The starting design is a minibinder of 67 residues, folded into three helices and set against the helices of an archaeal prefoldin beta subunit. All structures and binding effects here are model predictions, not experimental findings.

Target: MVELNLTPHLQEKLEQAQKLQGELEVIVAQRYQLEVSLKEVEKSLEELEKVGDDAPIYKHVGSILVRAKSKDEVKKELEEKKEMLELRIKAVQRQQELLQKKYEEIQREFAAAYGGGAVSG

Starting design: DEEEEEELEELMRELIAFMRRFASLMRSIEKHRGDPRSQAIVEQLAFRFFPRESNELFQRIRRLASQ

Predicted complex (target, then binder):
Amino acid sequence: MVELNLTPHLQEKLEQAQKLQGELEVIVAQRYQLEVSLKEVEKSLEELEKVGDDAPIYKHVGSILVRAKSKDEVKKELEEKKEMLELRIKAVQRQQELLQKKYEEIQREFAAAYGGGAVSG
Amino acid sequence: DEEEEEELEELMRELIAFMRRFASLMRSIEKHRGDPRSQAIVEQLAFRFFPRESNELFQRIRRLASQ
Repeated sequence: MVELNLTPHLQEKLEQAQKLQGELEVIVAQRYQLEVSLKEVEKSLEELEKVGDDAPIYKHVGSILVRAKSKDEVKKELEEKKEMLELRIKAVQRQQELLQKKYEEIQREFAAAYGGGAVSG
Repeated sequence: DEEEEEELEELMRELIAFMRRFASLMRSIEKHRGDPRSQAIVEQLAFRFFPRESNELFQRIRRLASQ
């Protein structure tokens, strides 16, 4: 049995756990937004491939629709955006895994110190 | 004193259970990556339910633990 209310170490871990939980909530939301954006770009590339080389294509420039110079121009822009999104998602995923491991370690520390029904682990 | 220790003990058990559910949910997101339904559920939990419930629990535990 461990006396949780008497250990400054465990109080520090409570602060860390709360901070990590908040960081995880933020990073998961960020990843979700990036993944939605990636799916939209992928869909746009898929639909663009169905369009003939000579078909008119329009793109937004701010609040104005502008006829694109070519299908290849739009494809190149979308592929560049896709690559940037993929790199960002990988970075966010790596950060999420690191935070997840730290959070789980603290949860196991609390369970070991205070859990009456210990679970093998 | 004893009632406070019992309350702290119960709150810690609640926190441990909450942390297990939260951690499990985060791992489940990775397992079901690309499924829009799973992503929507996680966003709703992450932004609407977990922060309020967990912040209150952390605050109550810290208050009792500092006595």

Helix 1 of the binder lays Met12, Leu15, Ile16 and Met19 along the target face bearing Tyr103, Phe110 and Tyr114. Helix 2 reaches the target's Ala29 and Tyr32, while helix 3 follows the target from Gln11 to Glu25, mixing nonpolar contacts with hydrogen bonds.

## Mutant 1: early helix 1

The predicted outcome for Glu5→Arg/Leu8→Gln/Arg13→Phe, compared with the starting design, is a loss of affinity. Arg5 gives up a faint contact with the target's Asn5, Gln8 picks up its Leu4, and Phe13, like the arginine, only grazes its Tyr114. Farther off, binder Ala65 loses its hold on target Gln11. These peripheral changes offer no clear explanation.

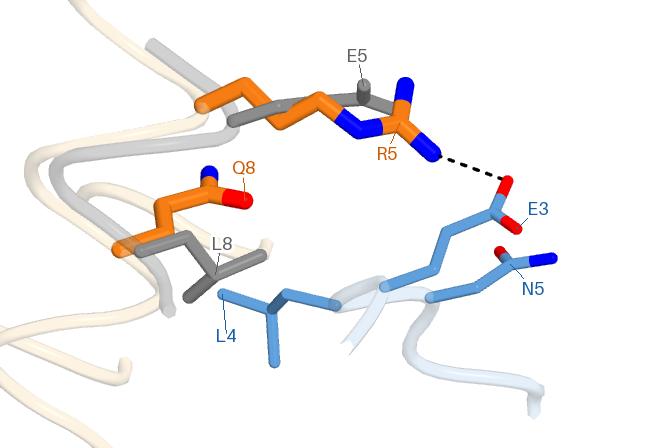
Leu8→Gln and Glu5→Arg near target Glu3, Leu4 and Asn5, with old side chains gray, new ones orange and target residues blue. Here and below, any dashes link polar atoms that lie close in one sampled model; the text counts only contacts that most of the models share.

## Mutant 2: helices 1 and 2

Modeling suggests that, upon Glu9→Arg/Met26→Leu/Gln39→Glu, the binder retains its affinity. Leu26 keeps methionine's contact with target Gln100 and adds Leu24. Binder Glu39 forms a salt bridge with target Lys39, and Arg9 brushes target Tyr114. The added contacts bring no predicted net benefit, so the starting design stays.

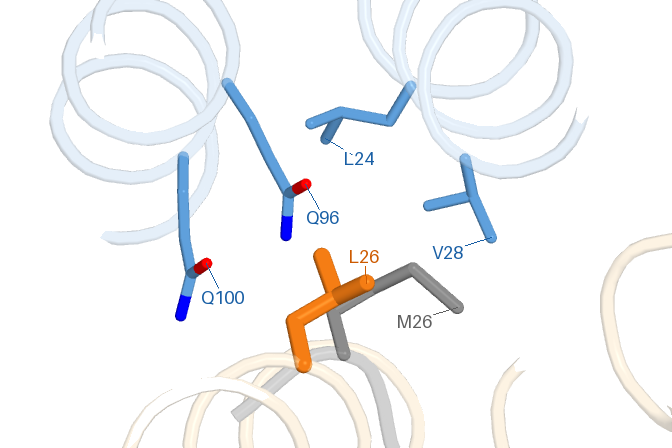
Met26→Leu beside target Leu24, Val28, Gln96 and Gln100.

## Mutant 3: helix 1 and the loop

The Ile16→Phe/Arg20→Tyr/Arg33→Ser mutant is predicted to bind far worse. It has no reliable modeled placement, so its contacts are unknown. Ile16 had fitted against target Phe110, Ala111 and Tyr114, with Arg20 just reaching Gln107 and Ala111. Aromatic rings at both positions may crowd this face, although Arg33, which rested on target Gln93, is also gone.

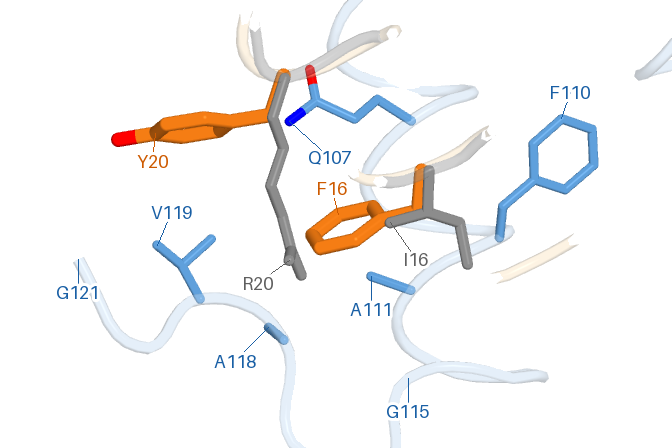
Ile16→Phe and Arg20→Tyr with target Gln107, Phe110, Ala111 and Gly115.

## Mutant 4: positions 5, 9 and 46

The binder receives Glu5→Asn/Glu9→Tyr/Ala46→Lys, and the expected result for binding is little change. Tyr9 settles against target Tyr114, where glutamate made no lasting contact, while Asn5 and Lys46 stay clear of the target. An extra aromatic contact at the rim seems to add little, and the starting design remains.

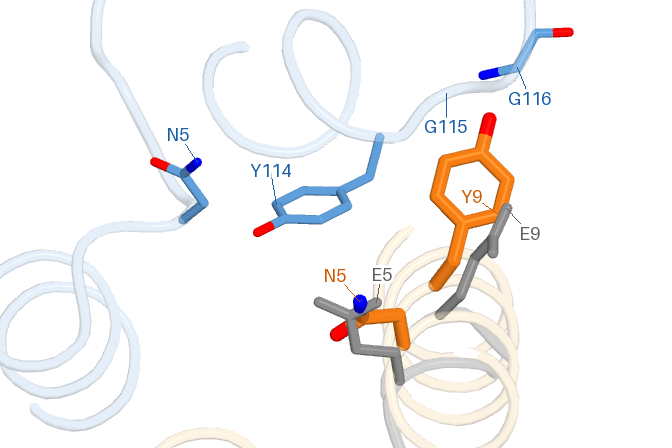
Glu9→Tyr and Glu5→Asn near target Asn5, Tyr114, Gly115 and Gly116.

## Mutant 5: the middle of helix 1

Ile16→Val/Ala23→Ile gives a predicted gain in affinity. The smaller Val16 keeps target Phe110 and Ala111 but releases Tyr114. Ile23 loses alanine's backbone hydrogen bond to target Gln100 and spreads across Tyr103, Glu104 and Gln107. Its branched side chain plausibly covers surface that a methyl group leaves open, though neither edit is tested alone. Both pass into the best design so far.

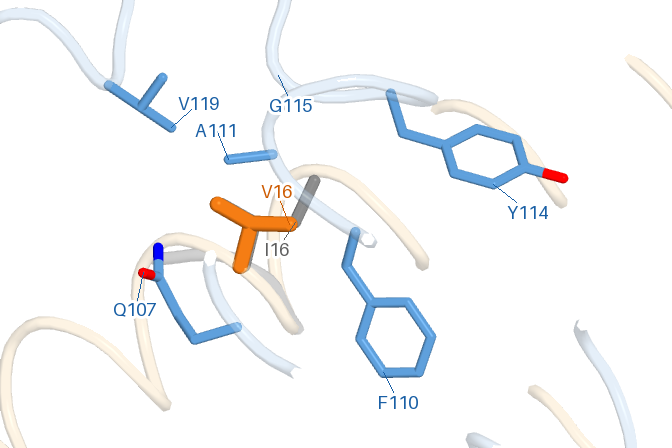
Ile16→Val facing target Gln107, Phe110, Ala111 and Tyr114.

## Mutant 6: helices 1 and 3

For Phe22→Leu/Pro51→Asn/Ala65→Val, set against the best design so far, the computed binding outcome is a wash. Leu22 keeps target Gln21 and Tyr103 but no longer reaches Leu24 or Glu25. Asn51 adds hydrogen bonds to target Gln21 and Glu25, and Val65 moves from target Leu6 to Thr7, Leu10 and Gln11. The binder shifts position, gains and losses may cancel, and the edits are dropped.

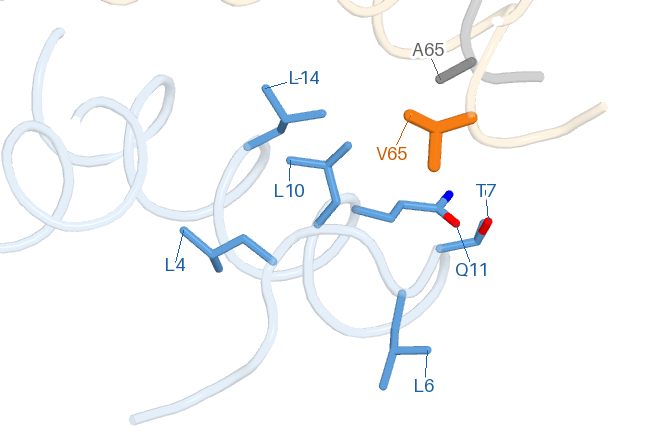
Ala65→Val near target Leu6, Thr7, Leu10 and Gln11.

## Mutant 7: positions 9, 33 and 54

Modeling suggests that, upon Glu9→Met/Arg33→Asp/Ser54→Leu, the binder loses much of its affinity. Leu54 touches target Gln21 but cannot make serine's hydrogen bond, perhaps leaving the amide poorly satisfied. Asp33 gives up both a salt bridge to target Glu35 and an unfavorable approach to target Arg31. Met9 keeps target Tyr114 and adds Leu4, so the lost polar bonds are likelier causes.

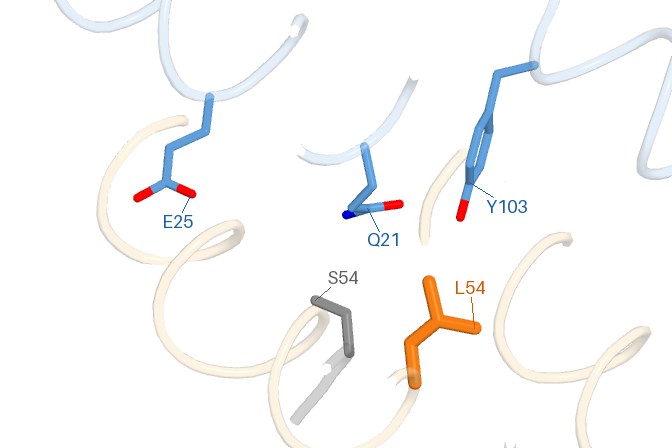
Ser54→Leu beside target Gln21, Glu25 and Tyr103.

## Mutant 8: positions 4, 29 and 61

The Glu4→Ser/Ile29→Val/Ile61→Pro mutant is expected to bind far worse. The model cannot place it with confidence. Glu4 had touched target Leu4, Ile29 had skimmed Val28, and Ile61 had rested on Leu14. Proline is the chief suspect, since it lacks the backbone NH needed to continue the hydrogen bonding of helix 3.

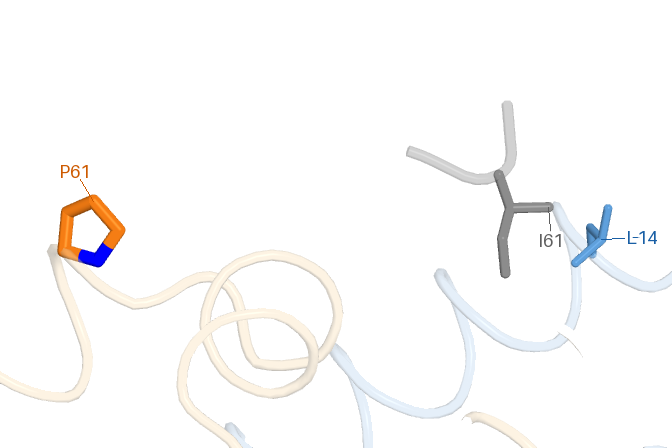
Ile61→Pro near target Leu14, with the mutant laid onto the earlier design's pose.

## Mutant 9: positions 9, 30 and 51

The binder receives Glu9→Arg/Glu30→Gln/Pro51→Ser, and the predicted result for binding is an improvement. Gln30 exchanges a salt bridge with target Arg31 for a hydrogen bond to Gln100. Ser51 hydrogen-bonds to target Glu25, which proline could only lean against, while Arg9 touches target Tyr114 more lightly than glutamate did. The new hydrogen bonds may contribute, though Asn51 also bonded to Glu25 without a net gain. All three edits join the best design so far.

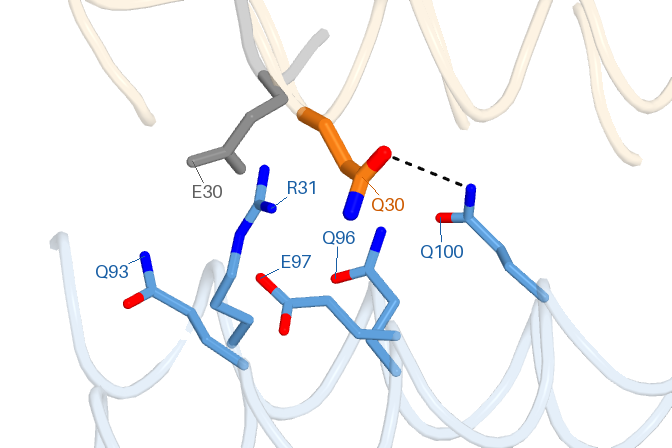
Glu30→Gln among target Arg31, Gln93, Gln96, Glu97 and Gln100.

## Mutant 10: positions 23 and 37

Ile23→Asn/Arg37→Ser gives a computed loss in affinity. Asn23 still meets target Tyr103 and Glu104 but loses Gln107. Ser37 abandons arginine's contact with target Val36 and its salt bridge to Glu40. The result fits a preference for nonpolar bulk at position 23, but either edit could be responsible.

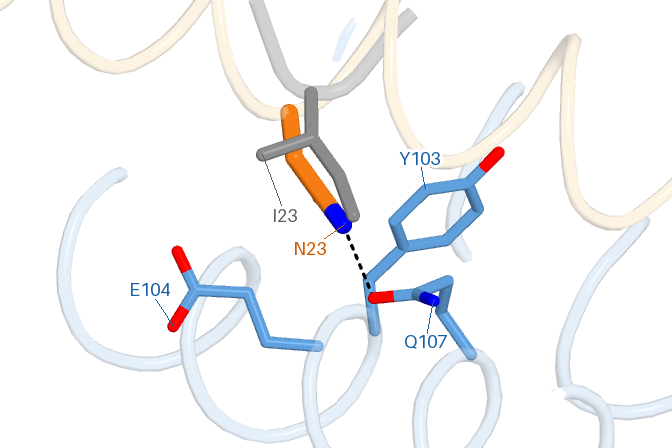
Ile23→Asn against target Tyr103, Glu104 and Gln107.

## Mutant 11: positions 40 and 58

The predicted outcome for Ala40→Val/Phe58→Glu is a large loss of affinity. Val40 touches target Tyr32 just as alanine did. Glu58 hydrogen-bonds to target Gln18 but leaves Leu14, which the phenyl ring had covered. Binder Ser54 and Arg62 also lose their hydrogen bonds to target Gln21 and Gln18. A charge at this nonpolar spot probably unsettles the modeled placement of helix 3.

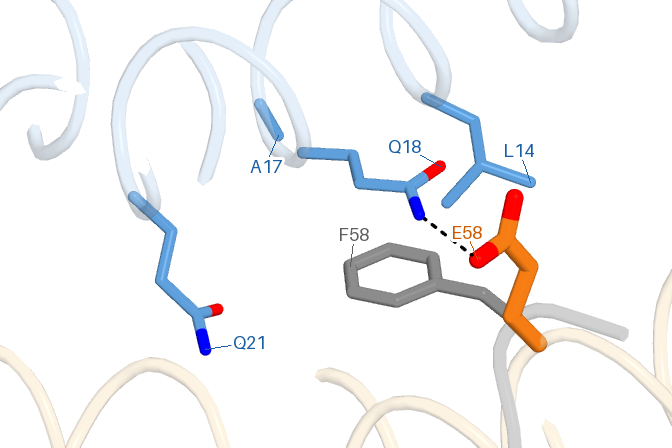
Phe58→Glu beside target Leu14, Ala17, Gln18 and Gln21.

## Mutant 12: positions 18, 30 and 47

Modeling suggests that, upon Phe18→Glu/Gln30→Leu/Phe47→Leu, affinity falls sharply. Glu18 loses the ring's contact with target Gln21. Leu30 trades the hydrogen bond to target Gln100 for contact with Gln96 and Glu97, and Leu47 keeps target Val28 but not Glu25. Removing both aromatic rings might also weaken the binder's own fold.

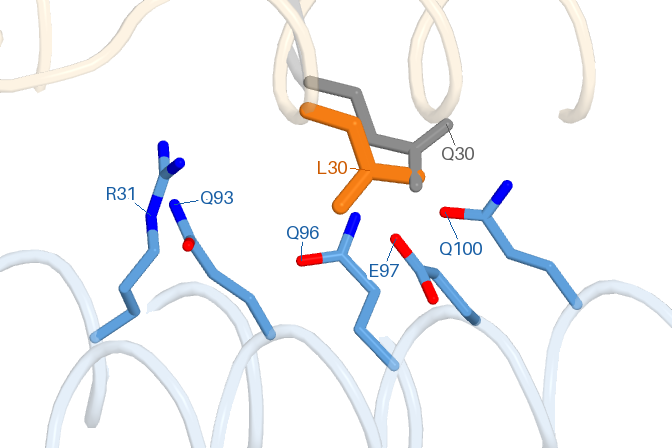
Gln30→Leu among target Arg31, Gln93, Gln96, Glu97 and Gln100.

## Mutant 13: position 26 and the loop

The Met26→Leu/Arg33→Pro/Gly34→Asp mutant is predicted to bind better. Leu26 retains target Leu24 and Gln100 while releasing Gln96. Asp34 forms a salt bridge with target Lys39, where glycine made no contact. Pro33, like the arginine it replaces, stays off the target but may stiffen the loop. Leu26 and a bridge to Lys39 both appeared in mutant 2 without benefit, so context seems to matter. This becomes the best design so far.

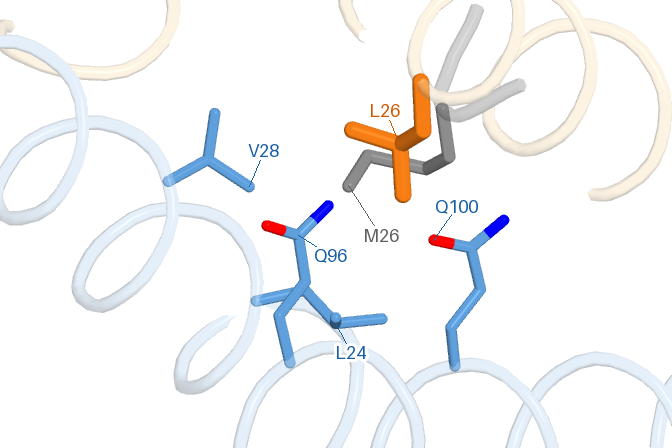
Met26→Leu near target Leu24, Val28, Gln96 and Gln100.

## Mutant 14: positions 26, 61 and 65

The binder receives Leu26→Ser/Ile61→Val/Ala65→Gly, and the expected result for binding is a steep decline. Ser26 hydrogen-bonds to target Gln96 and Gln100 but uncovers Leu24. Val61 still touches target Leu14, and Gly65 remains marginal. Binder Phe49 and Phe50 lose backbone hydrogen bonds to target Glu25 and Gln21. Each edit removes nonpolar bulk and lowers helix propensity, which the new polar bonds apparently cannot repay.

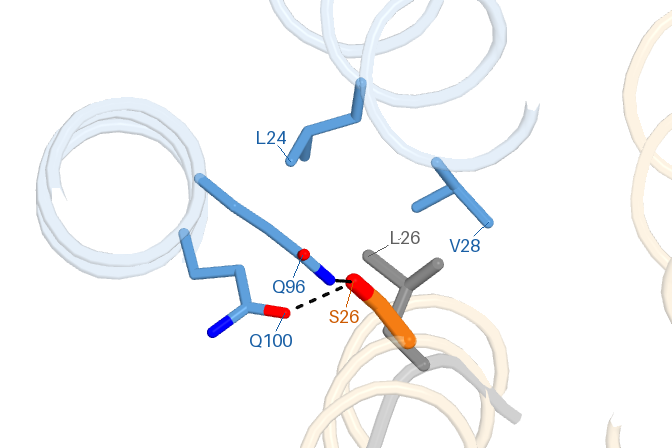
Leu26→Ser beside target Leu24, Val28, Gln96 and Gln100.

## Mutant 15: helices 2 and 3

Leu45→Gln/Glu56→Asp/Arg62→Phe gives a predicted loss in affinity. Gln45 withdraws from target Glu25 and Val28, while position 56 stays out of the interface. Phe62 gains target Leu14 and keeps Glu15, but forfeits arginine's contact with Gln11 and hydrogen bond to Gln18. Binder Arg48 also loses its salt bridge to target Glu25, so the cost may be shared.

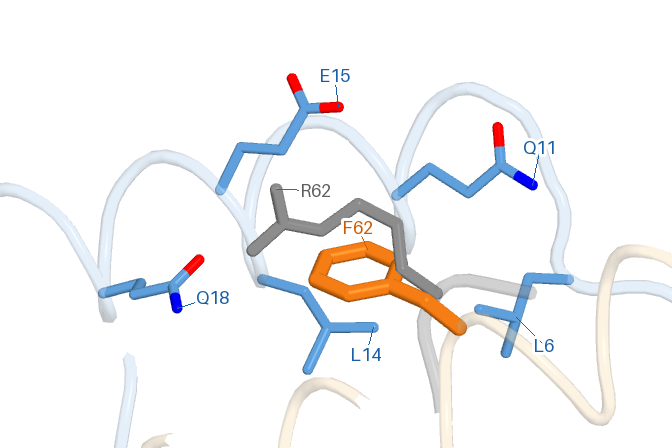
Arg62→Phe near target Leu6, Gln11, Leu14, Glu15 and Gln18.

## Mutant 16: the loop and helix 3

The computed binding outcome for His32→Arg/Asp35→Glu/Arg62→Phe is a loss. Neither loop position holds the target before or after the edits. Phe62 again lies on target Leu14 and Glu15 with no hydrogen bond to Gln18, suggesting that this largely polar patch suits arginine better.

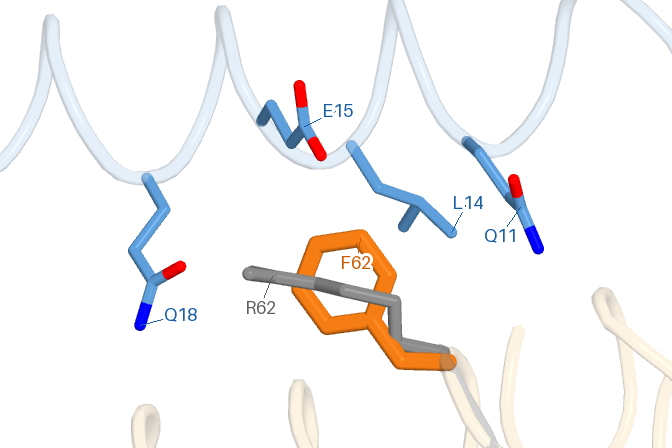
Arg62→Phe with target Gln11, Leu14, Glu15 and Gln18.

## Mutant 17: positions 44 and 62

Modeling suggests that, upon Gln44→Ile/Arg62→Phe, the binder loses affinity. Ile44 gives up only a glancing contact with target Glu25, while Phe62 repeats its exchange of target Gln11 and Gln18 for Leu14. Although Arg62→Phe is never tested alone, its recurrence with different partners makes it the likely cause.

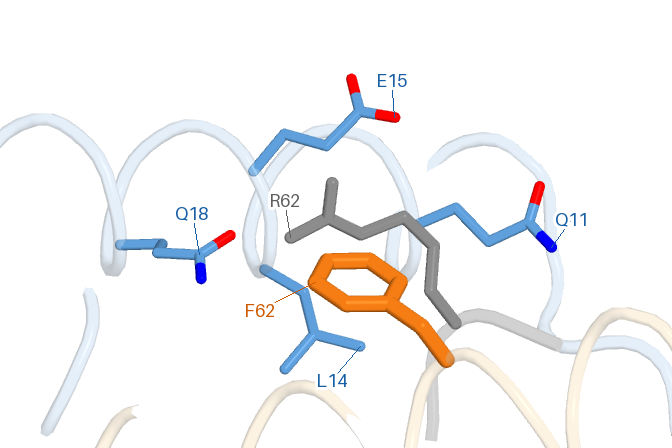
Arg62→Phe facing target Gln11, Leu14, Glu15 and Gln18.

## Mutant 18: positions 8 and 41

The Leu8→Val/Ile41→Gln mutant is predicted to bind worse. Position 8 swaps a faint contact with target Leu10 for one with Leu4, and position 41 engages the target in neither form. Binder Arg48 loses some contact with target Glu25. The contacts explain little, and the binder's internal packing may be what suffers.

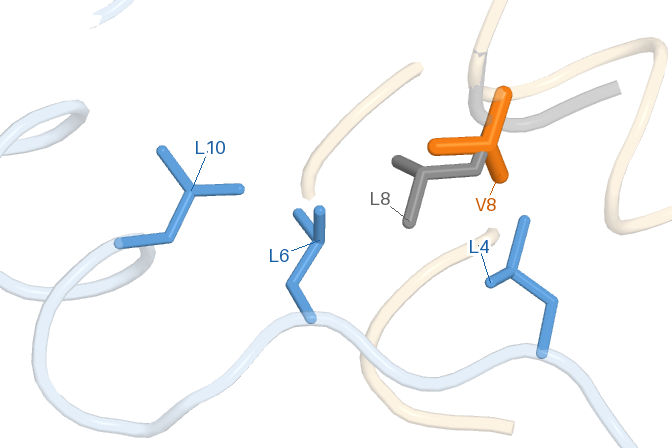
Leu8→Val near target Leu4, Leu6 and Leu10.

## What the target favors

The best design overall is mutant 13, carrying Glu9→Arg/Ile16→Val/Ala23→Ile/Met26→Leu/Glu30→Gln/Arg33→Pro/Gly34→Asp/Pro51→Ser. It is predicted to bind far better than the starting design, with a confidently modeled interface.

Final design: DEEEEEELRELMRELVAFMRRFISLLRSIQKHPDDPRSQAIVEQLAFRFFSRESNELFQRIRRLASQ

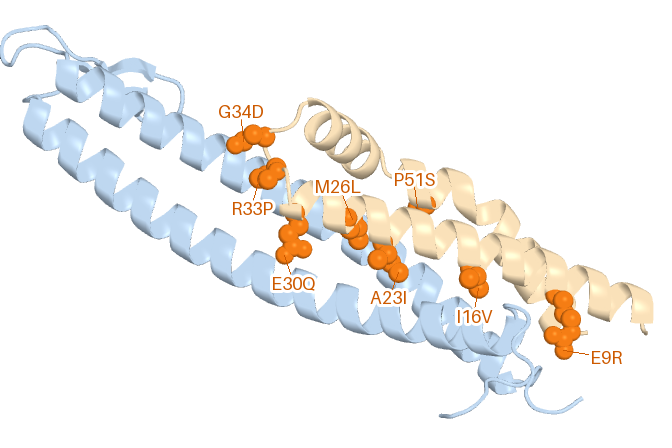
The final complex, with the target pale blue, the binder pale orange and side chains that differ from the start as orange spheres.

The predictions favor a nonpolar stripe on helix 1. Binder Met12, Leu15, Val16 and Met19 gather around target Phe110, while Phe22, Ile23 and Leu26 cover target Tyr103 and Leu24. Medium-sized aliphatic side chains suit positions 16, 23 and 26. Binder Val42 and Leu45 rest on target Tyr32 and Val28, and Phe58 and Ile61 cover target Leu14.

Beside these patches, the predictions favor polar partners. Binder Ser51 and Arg48 engage target Glu25, Ser54 bonds to Gln21, and Asn55 and Arg62 bond to Gln18. Binder Arg27 and Asp34 pair with target Glu104 and Lys39.

Because the edits come in groups, the cautions are inferences. The predictions disfavor added aromatic bulk at binder positions 16 and 20, polar residues at 23, 26 and 58, nonpolar replacements for Ser54 and Arg62, and proline within helix 3. In these models, an added contact is seldom enough when it costs an existing hydrogen bond or uncovers a nonpolar patch.